Student: The target is a lipocalin-like domain-containing protein from Bacteroidota: MKLKHIILFATLLLLISCNLKSPGVPKEKLNYVGRWESLSMKLVITKDGSVEYERVEAGTSKSANAPLQKFEGDNFVIGALGINTTFVVSKPPHEENGIWKMTVDGEELQRTMQ

The starting antibody Fv is: VH: QVQLQHSGGGLEQPGGSLRISCAASGFTFSNYVFSWVRQAPGKGLQWVSTILESGSGTHYADSVRGRFTVSRDTSKNMVYLQMNSLRVEDTALYYCVKIYRYFHFWGQGTLVTVSS VL: DIQMTQSPATLSVSPGETVTLSCRASQSIGNNVAWYRHKAGQAPMILVSGASTRASGAPARFSGSGYGTEFTLTITSLQSEDFAVYYCLQLKTFLLTFGQGTKVEVK

The two are predicted to dock like this:
């Protein structure tokens, strides 16, 4: 293996590694941080941008754990290595009678832990 | 095989208390949202309470809020409904329902009778 | 709170007929509707989820439609076990709401 190819591979791995990290949750979006639950979905967002997601439908479940990449308006995007998923937020985090809620992919979520 | 096993029903006086239970088994995923649904004699189905996976996400119908408490024991895969300050109108068949978004799995129900 | 209004309250029909049951939401709930058949002495049986998806194990004679505020359940070629009470349920919000029921009875 040539020395130039080793350096190129190391540089490429560093670029891929940077895409595996999250910039974190921006200050103006900190209300998104927490554990959120609906009738069929669980979503955990941390301040440093770790996102855990599980959805149950028709007797099966789908889950992912991936870094937060960005917000697009109220929506947010998770993913790594160019494989991204957009969560569509039709009602951003807001408080109703002491309970924090938001609507993601058409489902109402309640924040159950901060 | 999904199973929901009821226990704890029976007869109580107005103002009394009763705890009913539901044991869940046969699932391969971690999201366990449960509801209690009841049917009083001669009446339709009425939603009573929902508990989310964390146990701190609880919701109640207005008619039971402040009197009933839904809870769960994750180590035993159990869901409970503590019914306090019982009224005659709480007389019903109580169903435990595991939610796959649309109430897919119903237990057979447990009868709660409140009379003097 | 979201109210679910079913009509008619009672429907008298003969075996083999085709019937349509209606459910109206007081505000838009998208497709967040399920339909149930409830025979006396049995647990409710889900027939339709997501307004139009027939549930696993539900007979093919059941179909649902609707979006927003208006929803229907159609039963083709009504069978003896179909004389029961039918409920719609909204699951848009955490405060879940059944309709009051439609009783389907023998004419």
């Amino acid at each position: 293996m040539k020395l130039k190819h080793i350096i190129l591979f190391a540089t490429l791995l560093l670029l891929i590694s940077c895409n595996l990290k999250s910039p974190g949750v921006p200050k103006e979006k900190l209300n998104y941080v927490g554990r959120w639950e609906s009738l069929s979905m669980k979503l955990v967002i941390t301040k440093d941008g770790s996102v855990e997601y599980e959805r149950v439908e028709a007797g099966t479940s789908k889950s992912a754990n991936a870094p937060l990449q960005k917000f697009e308006g109220d929506n947010f995007v998770i993913g790594a290595l160019g494989i991204n998923t957009t969560f569509v937020v039709s009602k951003p985090p807001h408080e109703e009678n002491g309970i924090w809620k938001m609507t993601v992919d058409g489902e109402e979520l309640q924040r159950t832990m901060q | 095989q999904v199973q929901l096993q009821h226990s704890g029903g029976g007869l109580e006086q107005p103002g009394g208390s009763l705890r009913i239970s539901c044991a869940a088994s046969g699932f391969t995923f971690s999201n366990y949202v449960f509801s209690w649904v009841r049917q009083a004699p001669g009446k339709g189905l009425q939603w009573v309470s929902t508990i989310l996976e964390s146990g701190s996400g609880t919701h109640y119908a207005d008619s039971v809020r402040g009197r009933f408490t839904v809870s769960r024991d994750t180590s035993k895969n159990m869901v409970y409904l503590q019914m306090n300050s019982l009224r005659v109108e709480d007389t019903a068949l109580y169903y435990c329902v595991k939610i796959y978004r649309y109430f897919h799995f119903w237990g057979q129900g447990t009868l709660v009778t409140v009379s003097s | 709170d979201i109210q679910m209004t079913q009509s008619p309250a009672t429907l008298s029909v003969s075996p083999g007929e085709t019937v349509t049951l209606s459910c109206r939401a007081s505000q838009s709930i998208g497709n967040n509707v399920a339909w149930y058949r409830h025979k006396a002495g049995q647990a409710p049986m889900i027939l339709v989820s997501g307004a139009s998806t027939r549930a696993s194990g539900a007979p093919a004679r059941f179909s649902g439609s609707g979006y927003g505020t208006e929803f229907t359940l159609t039963i083709t070629s009504l069978q003896s076990e179909d004389f029961a009470v039918y409920y719609c349920l909204q699951l848009k919000t955490f405060l879940l709401t059944f309709g009051q029921g439609t009783k389907v009875e023998v004419k």

Tutor: Every structure and every shift in binding here is computed, not measured.

Student: Numbering sequentially along the heavy (H:) and light (L:) chains, with target residues unprefixed, does H:F29N with H:S30H improve binding over the start?

Tutor: No, predicted binding is on a par, so the start remains our reference. H:Phe29 rests against Val56 and Ser61, while asparagine finds no lasting partner. H:Ser30 hydrogen-bonds to Glu54, which histidine only grazes. Those contacts seem dispensable, or are offset by shifts elsewhere.

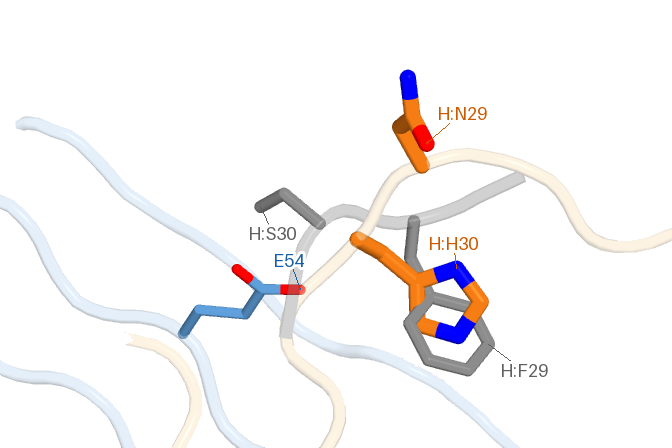
H:F29N and H:S30H near Glu54, with the old binder overlaid on the new pose, old side chains gray, new ones orange and the target blue. Each close-up shows one of several predicted models, with close polar atoms joined by dashes; only those that persist from model to model count as bonds in the text.

Student: Does H:S54N improve binding, or is it a liability?

Tutor: It's a severe predicted liability. H:Ser54 hydrogen-bonds to Glu37 through both backbone and hydroxyl. Asparagine may not match that geometry, but the mutant cannot be placed reliably on the target.

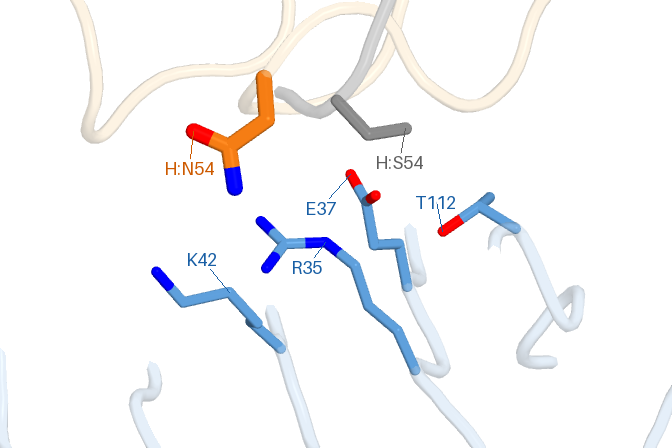
H:S54N overlaid on the earlier pose, near Arg35, Glu37, Lys42 and Thr112.

Student: Judge H:R101Y: does binding drop?

Tutor: Yes, modelled binding drops sharply. H:Arg101 lies against Ser40, with its positive charge near Arg55. Tyrosine removes that repulsion, yet no dependable binding arrangement emerges. Perhaps its rigid ring lacks room.

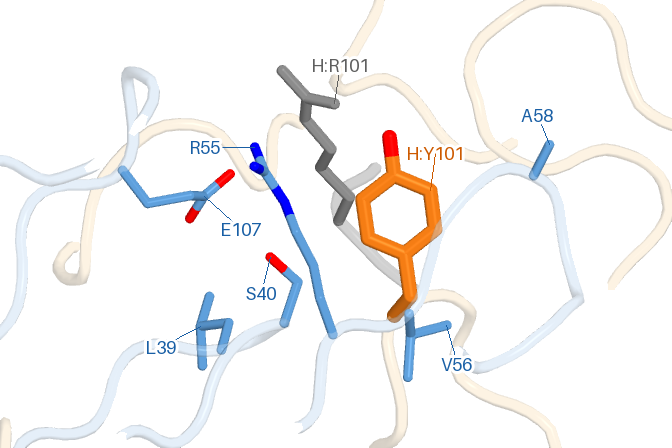
H:R101Y beside Ser40, Arg55 and Val56.

Student: Does H:G57Y with H:R101P bind better than the reference?

Tutor: No, predicted binding declines steeply, and the mutant's placement is uncertain. H:Gly57 skims Gln110 and Thr112, where tyrosine might be crowded, while proline in place of the arginine by Ser40 might constrain CDR-H3. Either could be responsible.

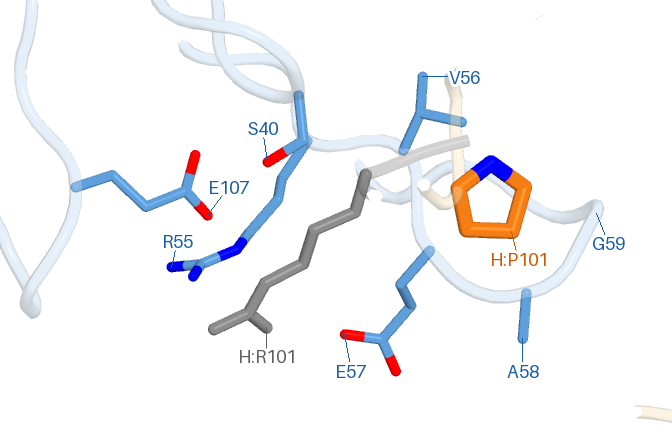
H:R101P overlaid on the earlier pose, near Ser40, Arg55 and Val56.

Student: Is H:R101G an improvement or a liability?

Tutor: It's a large predicted improvement, and becomes the reference. Glycine only brushes Leu39, Ser40 and Val56, but it removes the charge beside Arg55 without tyrosine's bulk or proline's rigidity, which probably explains the gain. Elsewhere, H:Ser54 gains a hydrogen bond to Thr112 and H:Ser56 to the Met113 backbone, while L:Leu91 loosens from Leu39 and L:Phe94 loses its backbone bond to Glu108.

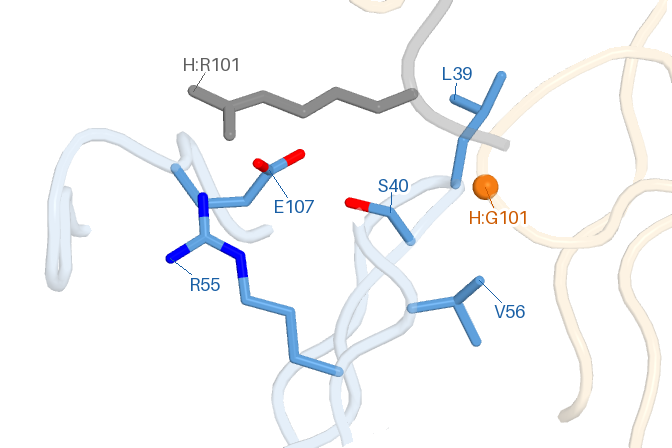
H:R101G beside Leu39, Ser40, Arg55 and Val56.

Student: Take L:F94L with L:L96I: does binding drop?

Tutor: Yes, it's expected to drop heavily. L:Phe94 spreads across Ser38, Leu39, Leu109 and Gln110, whereas leucine reaches only Ser38 and Leu39. Either residue at L:96 meets Leu39. Losing the broad ring is the likelier cause, though the changes aren't separated.

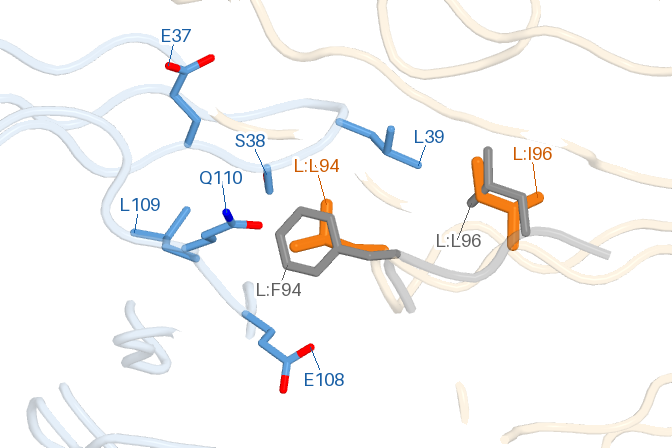
L:F94L and L:L96I with Ser38, Leu39, Leu109 and Gln110.

Student: Compared with the reference, does H:F103D improve binding?

Tutor: No, computed binding declines greatly. H:Phe103 has no persistent target contact, and the mutant has no trustworthy placement, so contacts don't explain this. A charge replacing the ring may disturb the antibody's own packing.

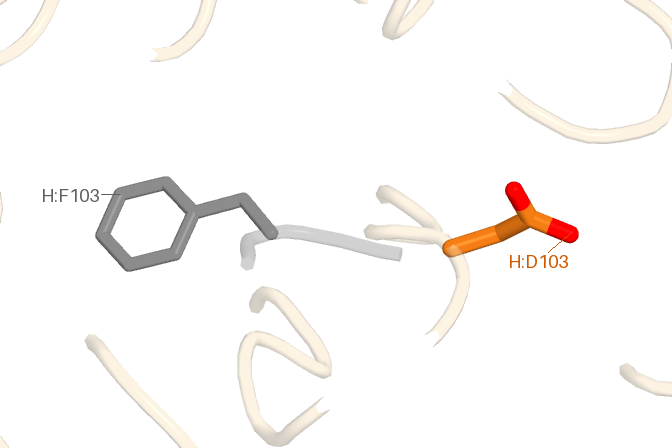
H:F103D overlaid on the earlier pose, with no target residue close enough to draw.

Student: Does H:V33H help or hurt?

Tutor: It's predicted to hurt. H:Val33 lightly touches Ser38 and Leu39; histidine hydrogen-bonds to the Ser38 backbone and presses on Leu39. However, H:Glu53 loses its salt bridge to Lys42, H:Ser54 its backbone bond to Glu37, and L:Phe94 its contact with Leu39. The larger residue apparently gains at its neighbours' expense.

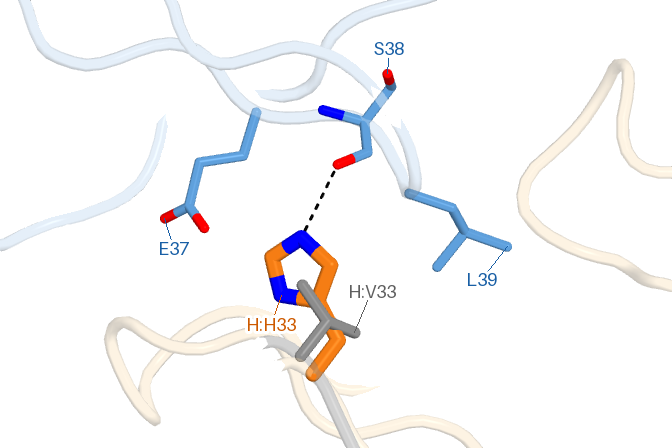
H:V33H beside Glu37, Ser38 and Leu39.

Student: Judge H:E53P with H:Y100F: does binding fall?

Tutor: Yes, modelled binding falls a long way. H:Glu53 forms salt bridges with Arg35 and Lys42 and a backbone hydrogen bond to Glu37. Proline, lacking both charge and a backbone NH, merely rests on Glu37. Phenylalanine keeps H:Tyr100's Val56 contact and adds Gly59, so suspicion falls on proline, without proof.

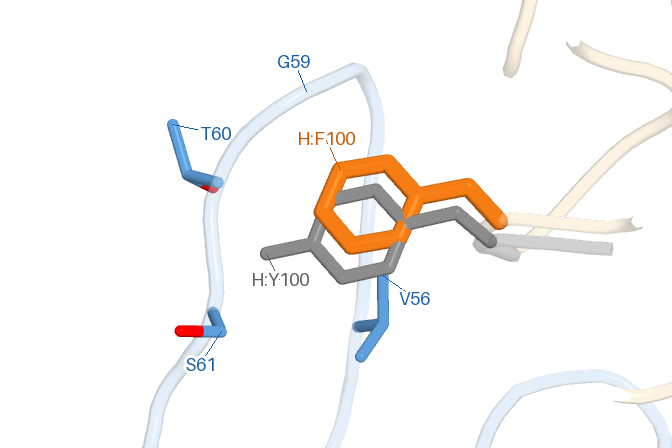
H:Y100F with Val56, Gly59, Thr60 and Ser61.

Student: Does H:G57L with L:L96Y improve on the reference?

Tutor: No, predicted binding is far weaker, with no clear way for the mutant to sit. Both changes add bulk, where H:Gly57 skims Gln110 and Thr112 and where L:Leu96 meets Leu39. Crowding at either site is plausible.

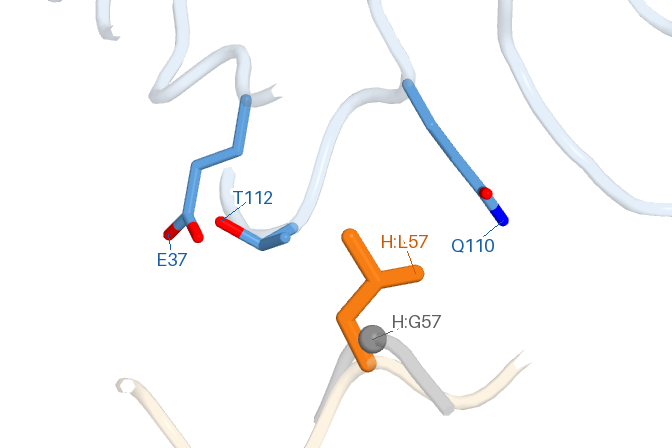
H:G57L near Glu37, Gln110 and Thr112.

Student: Does H:Y102T improve binding, or is it a liability?

Tutor: It's a predicted liability. H:Tyr102 only grazes Gly59; threonine loses that touch, while H:Tyr100 gains a hydrogen bond to the Gly59 backbone. These contacts don't account for the loss, though the ring may support the loop's shape.

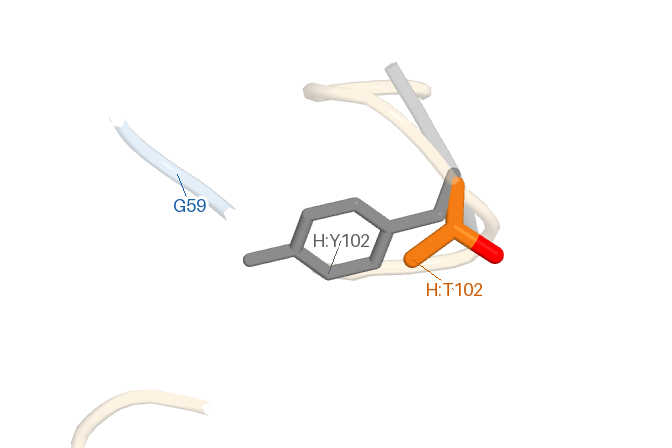
H:Y102T near Gly59.

Student: Consider H:E53K with H:Y102H: does binding drop?

Tutor: Yes, computed binding drops sharply. Lysine keeps the backbone bond to Glu37 but forfeits glutamate's bridges to Arg35 and Lys42. Histidine brushes Ala58 instead of Gly59, and H:Ile99 comes away from Leu39. Both changes may contribute.

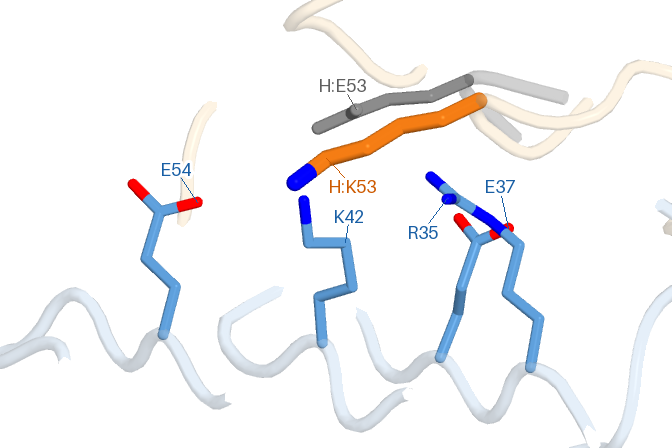
H:E53K near Arg35, Glu37, Lys42 and Glu54, with the old binder overlaid on the new pose.

Student: Does H:E53K with L:L91N bind better than the reference?

Tutor: No, predicted binding declines. Here lysine exchanges the Arg35 and Lys42 bridges for one with Glu54. Asparagine, like L:Leu91, hardly reaches Leu39, and L:Phe94 loses its hold there. The new bridge seems insufficient compensation.

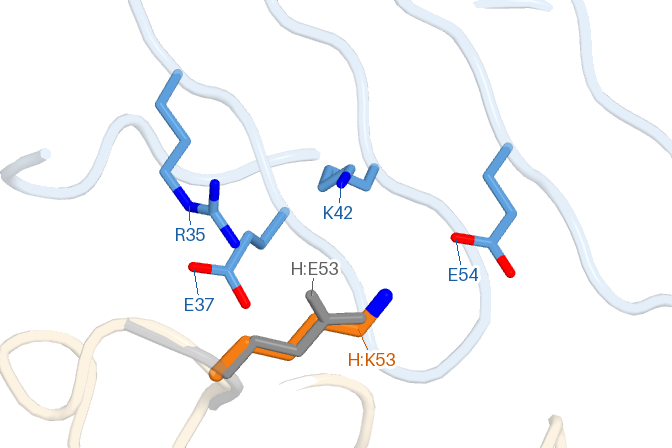
H:E53K among Arg35, Glu37, Lys42 and Glu54.

Student: Is H:E53R with L:N32K an improvement or a liability?

Tutor: It improves modelled binding, and both changes join H:R101G in the reference. H:Glu53 bridges to Arg35 and Lys42 but sits near the like-charged Glu37. Arginine instead forms a salt bridge with Glu37, keeps the backbone bond, and lies along Glu37 and Lys42. It also hydrogen-bonds to the backbones of Ser38, Leu39 and Met41, a network suited to its broad guanidinium group. L:Asn32 has no regular partner, whereas lysine pairs with Glu107, albeit near the positive Arg55. This mutant alone cannot divide the credit.

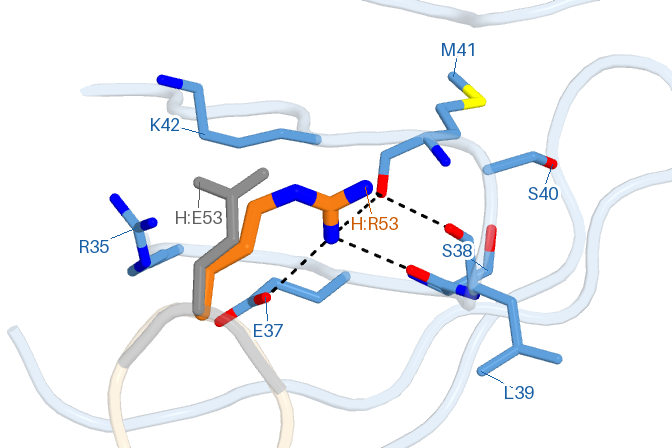
H:E53R with Glu37, Ser38, Leu39, Met41 and Lys42.

Student: Judge H:V33H with H:Y100R: does binding drop?

Tutor: Yes, it's predicted to drop. H:Tyr100 covers Val56 and Gly59, while arginine only skims Val56 and Ser61. Histidine keeps valine's Leu39 contact and bonds to the Ser38 backbone, but H:Leu52 and H:Arg53 loosen from Glu37. H:Arg53 now bridges to Glu54, close to the positive Arg35 and Lys42. Either change could be costly.

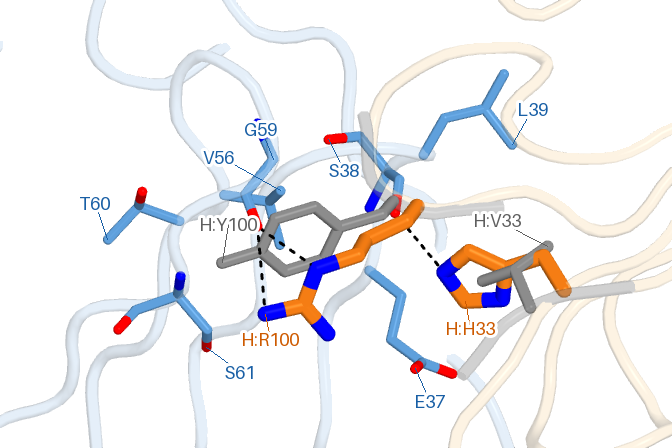
H:Y100R and H:V33H with Ser38, Leu39, Val56 and Ser61.

Student: Against the reference, does H:S54L with L:T53K improve binding?

Tutor: No, expected binding declines. Leucine keeps the backbone bond to Glu37 and nestles against Arg35, Thr112, Met113 and Gln114, but loses serine's hydrogen bonds to Thr112 and the Met113 backbone. At L:53, both threonine and lysine lean on Ala58. The missing hydroxyl is a plausible cause, though it isn't isolated.

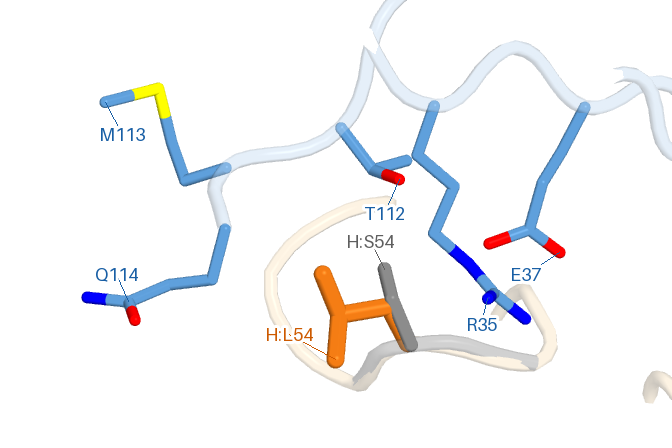
H:S54L with Arg35, Glu37, Thr112, Met113 and Gln114.

Student: Does H:V33H alone help or hurt this reference?

Tutor: It hurts predicted binding. Histidine again keeps Leu39 and bonds to the Ser38 backbone, while H:Arg53 loses its own bond there and its backbone bond to Glu37. H:Leu52 also leaves Glu37. As with glutamate at H:53, histidine seems to unsettle CDR-H2.

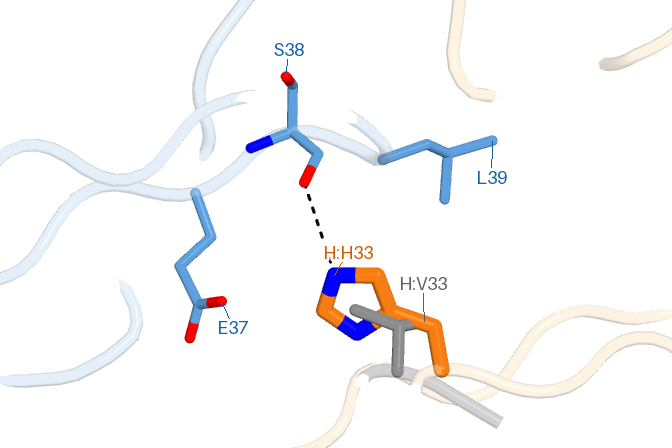
H:V33H next to Glu37, Ser38 and Leu39.

Student: Take H:R53S: does binding drop?

Tutor: Yes, modelled binding drops. Serine hydrogen-bonds to Arg35 and Glu37, but loses the salt bridge and the bonds to the Ser38, Leu39 and Met41 backbones. Since L:Lys32 is still present, this suggests that arginine's reach and charge matter in themselves.

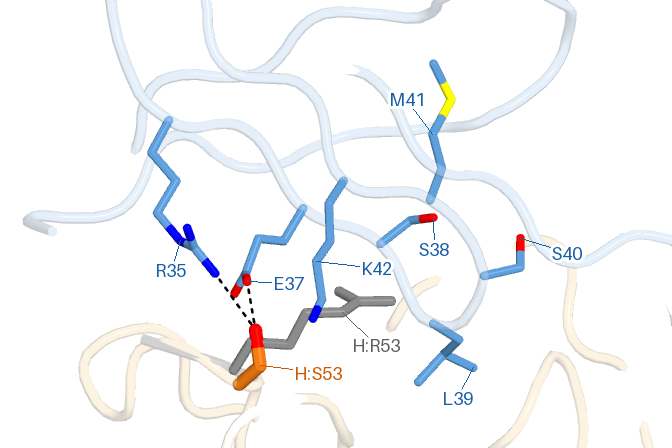
H:R53S with Arg35, Glu37, Ser38, Leu39 and Met41.

Student: Which design is best overall?

Tutor: The one carrying H:R101G, H:E53R and L:N32K. Its interface is modelled with confidence, and it is predicted to bind far better than the start: VH: QVQLQHSGGGLEQPGGSLRISCAASGFTFSNYVFSWVRQAPGKGLQWVSTILRSGSGTHYADSVRGRFTVSRDTSKNMVYLQMNSLRVEDTALYYCVKIYGYFHFWGQGTLVTVSS VL: DIQMTQSPATLSVSPGETVTLSCRASQSIGNKVAWYRHKAGQAPMILVSGASTRASGAPARFSGSGYGTEFTLTITSLQSEDFAVYYCLQLKTFLLTFGQGTKVEVK

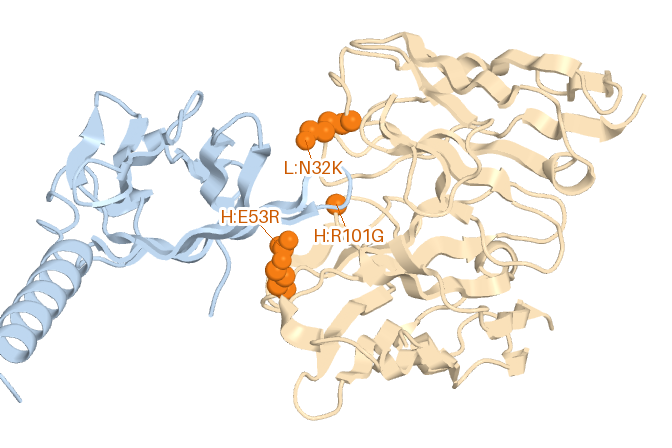
The final complex, with the target pale blue, the binder pale orange and the changes H:R101G, H:E53R and L:N32K as orange spheres.

Student: What does this target want from a binder?

Tutor: The predictions favor a polar grip around Glu37 beside a hydrophobic cover for Leu39. Arginine at H:53 pairs with Glu37 and bonds to the nearby backbone, while serines at H:54 and H:56 engage the Thr112–Met113 stretch. H:Val33, H:Ile99, L:Leu91 and L:Leu96 surround Leu39. Aromatic rings suit L:94, over Ser38 and Gln110, and H:100, over Val56 and Gly59. Glycine is favored at H:101, near Arg55. Lysine at L:32 reaches Glu107, though its separate value is unknown.

They disfavor arginine or tyrosine at H:101, histidine at H:33, asparagine at H:54, and small polar replacements for the rings at H:102 and H:103. Lysine or proline at H:53 and bulk at H:57 also look risky, though they appear only alongside other changes. A new contact seems worth having only if it outweighs what it disturbs.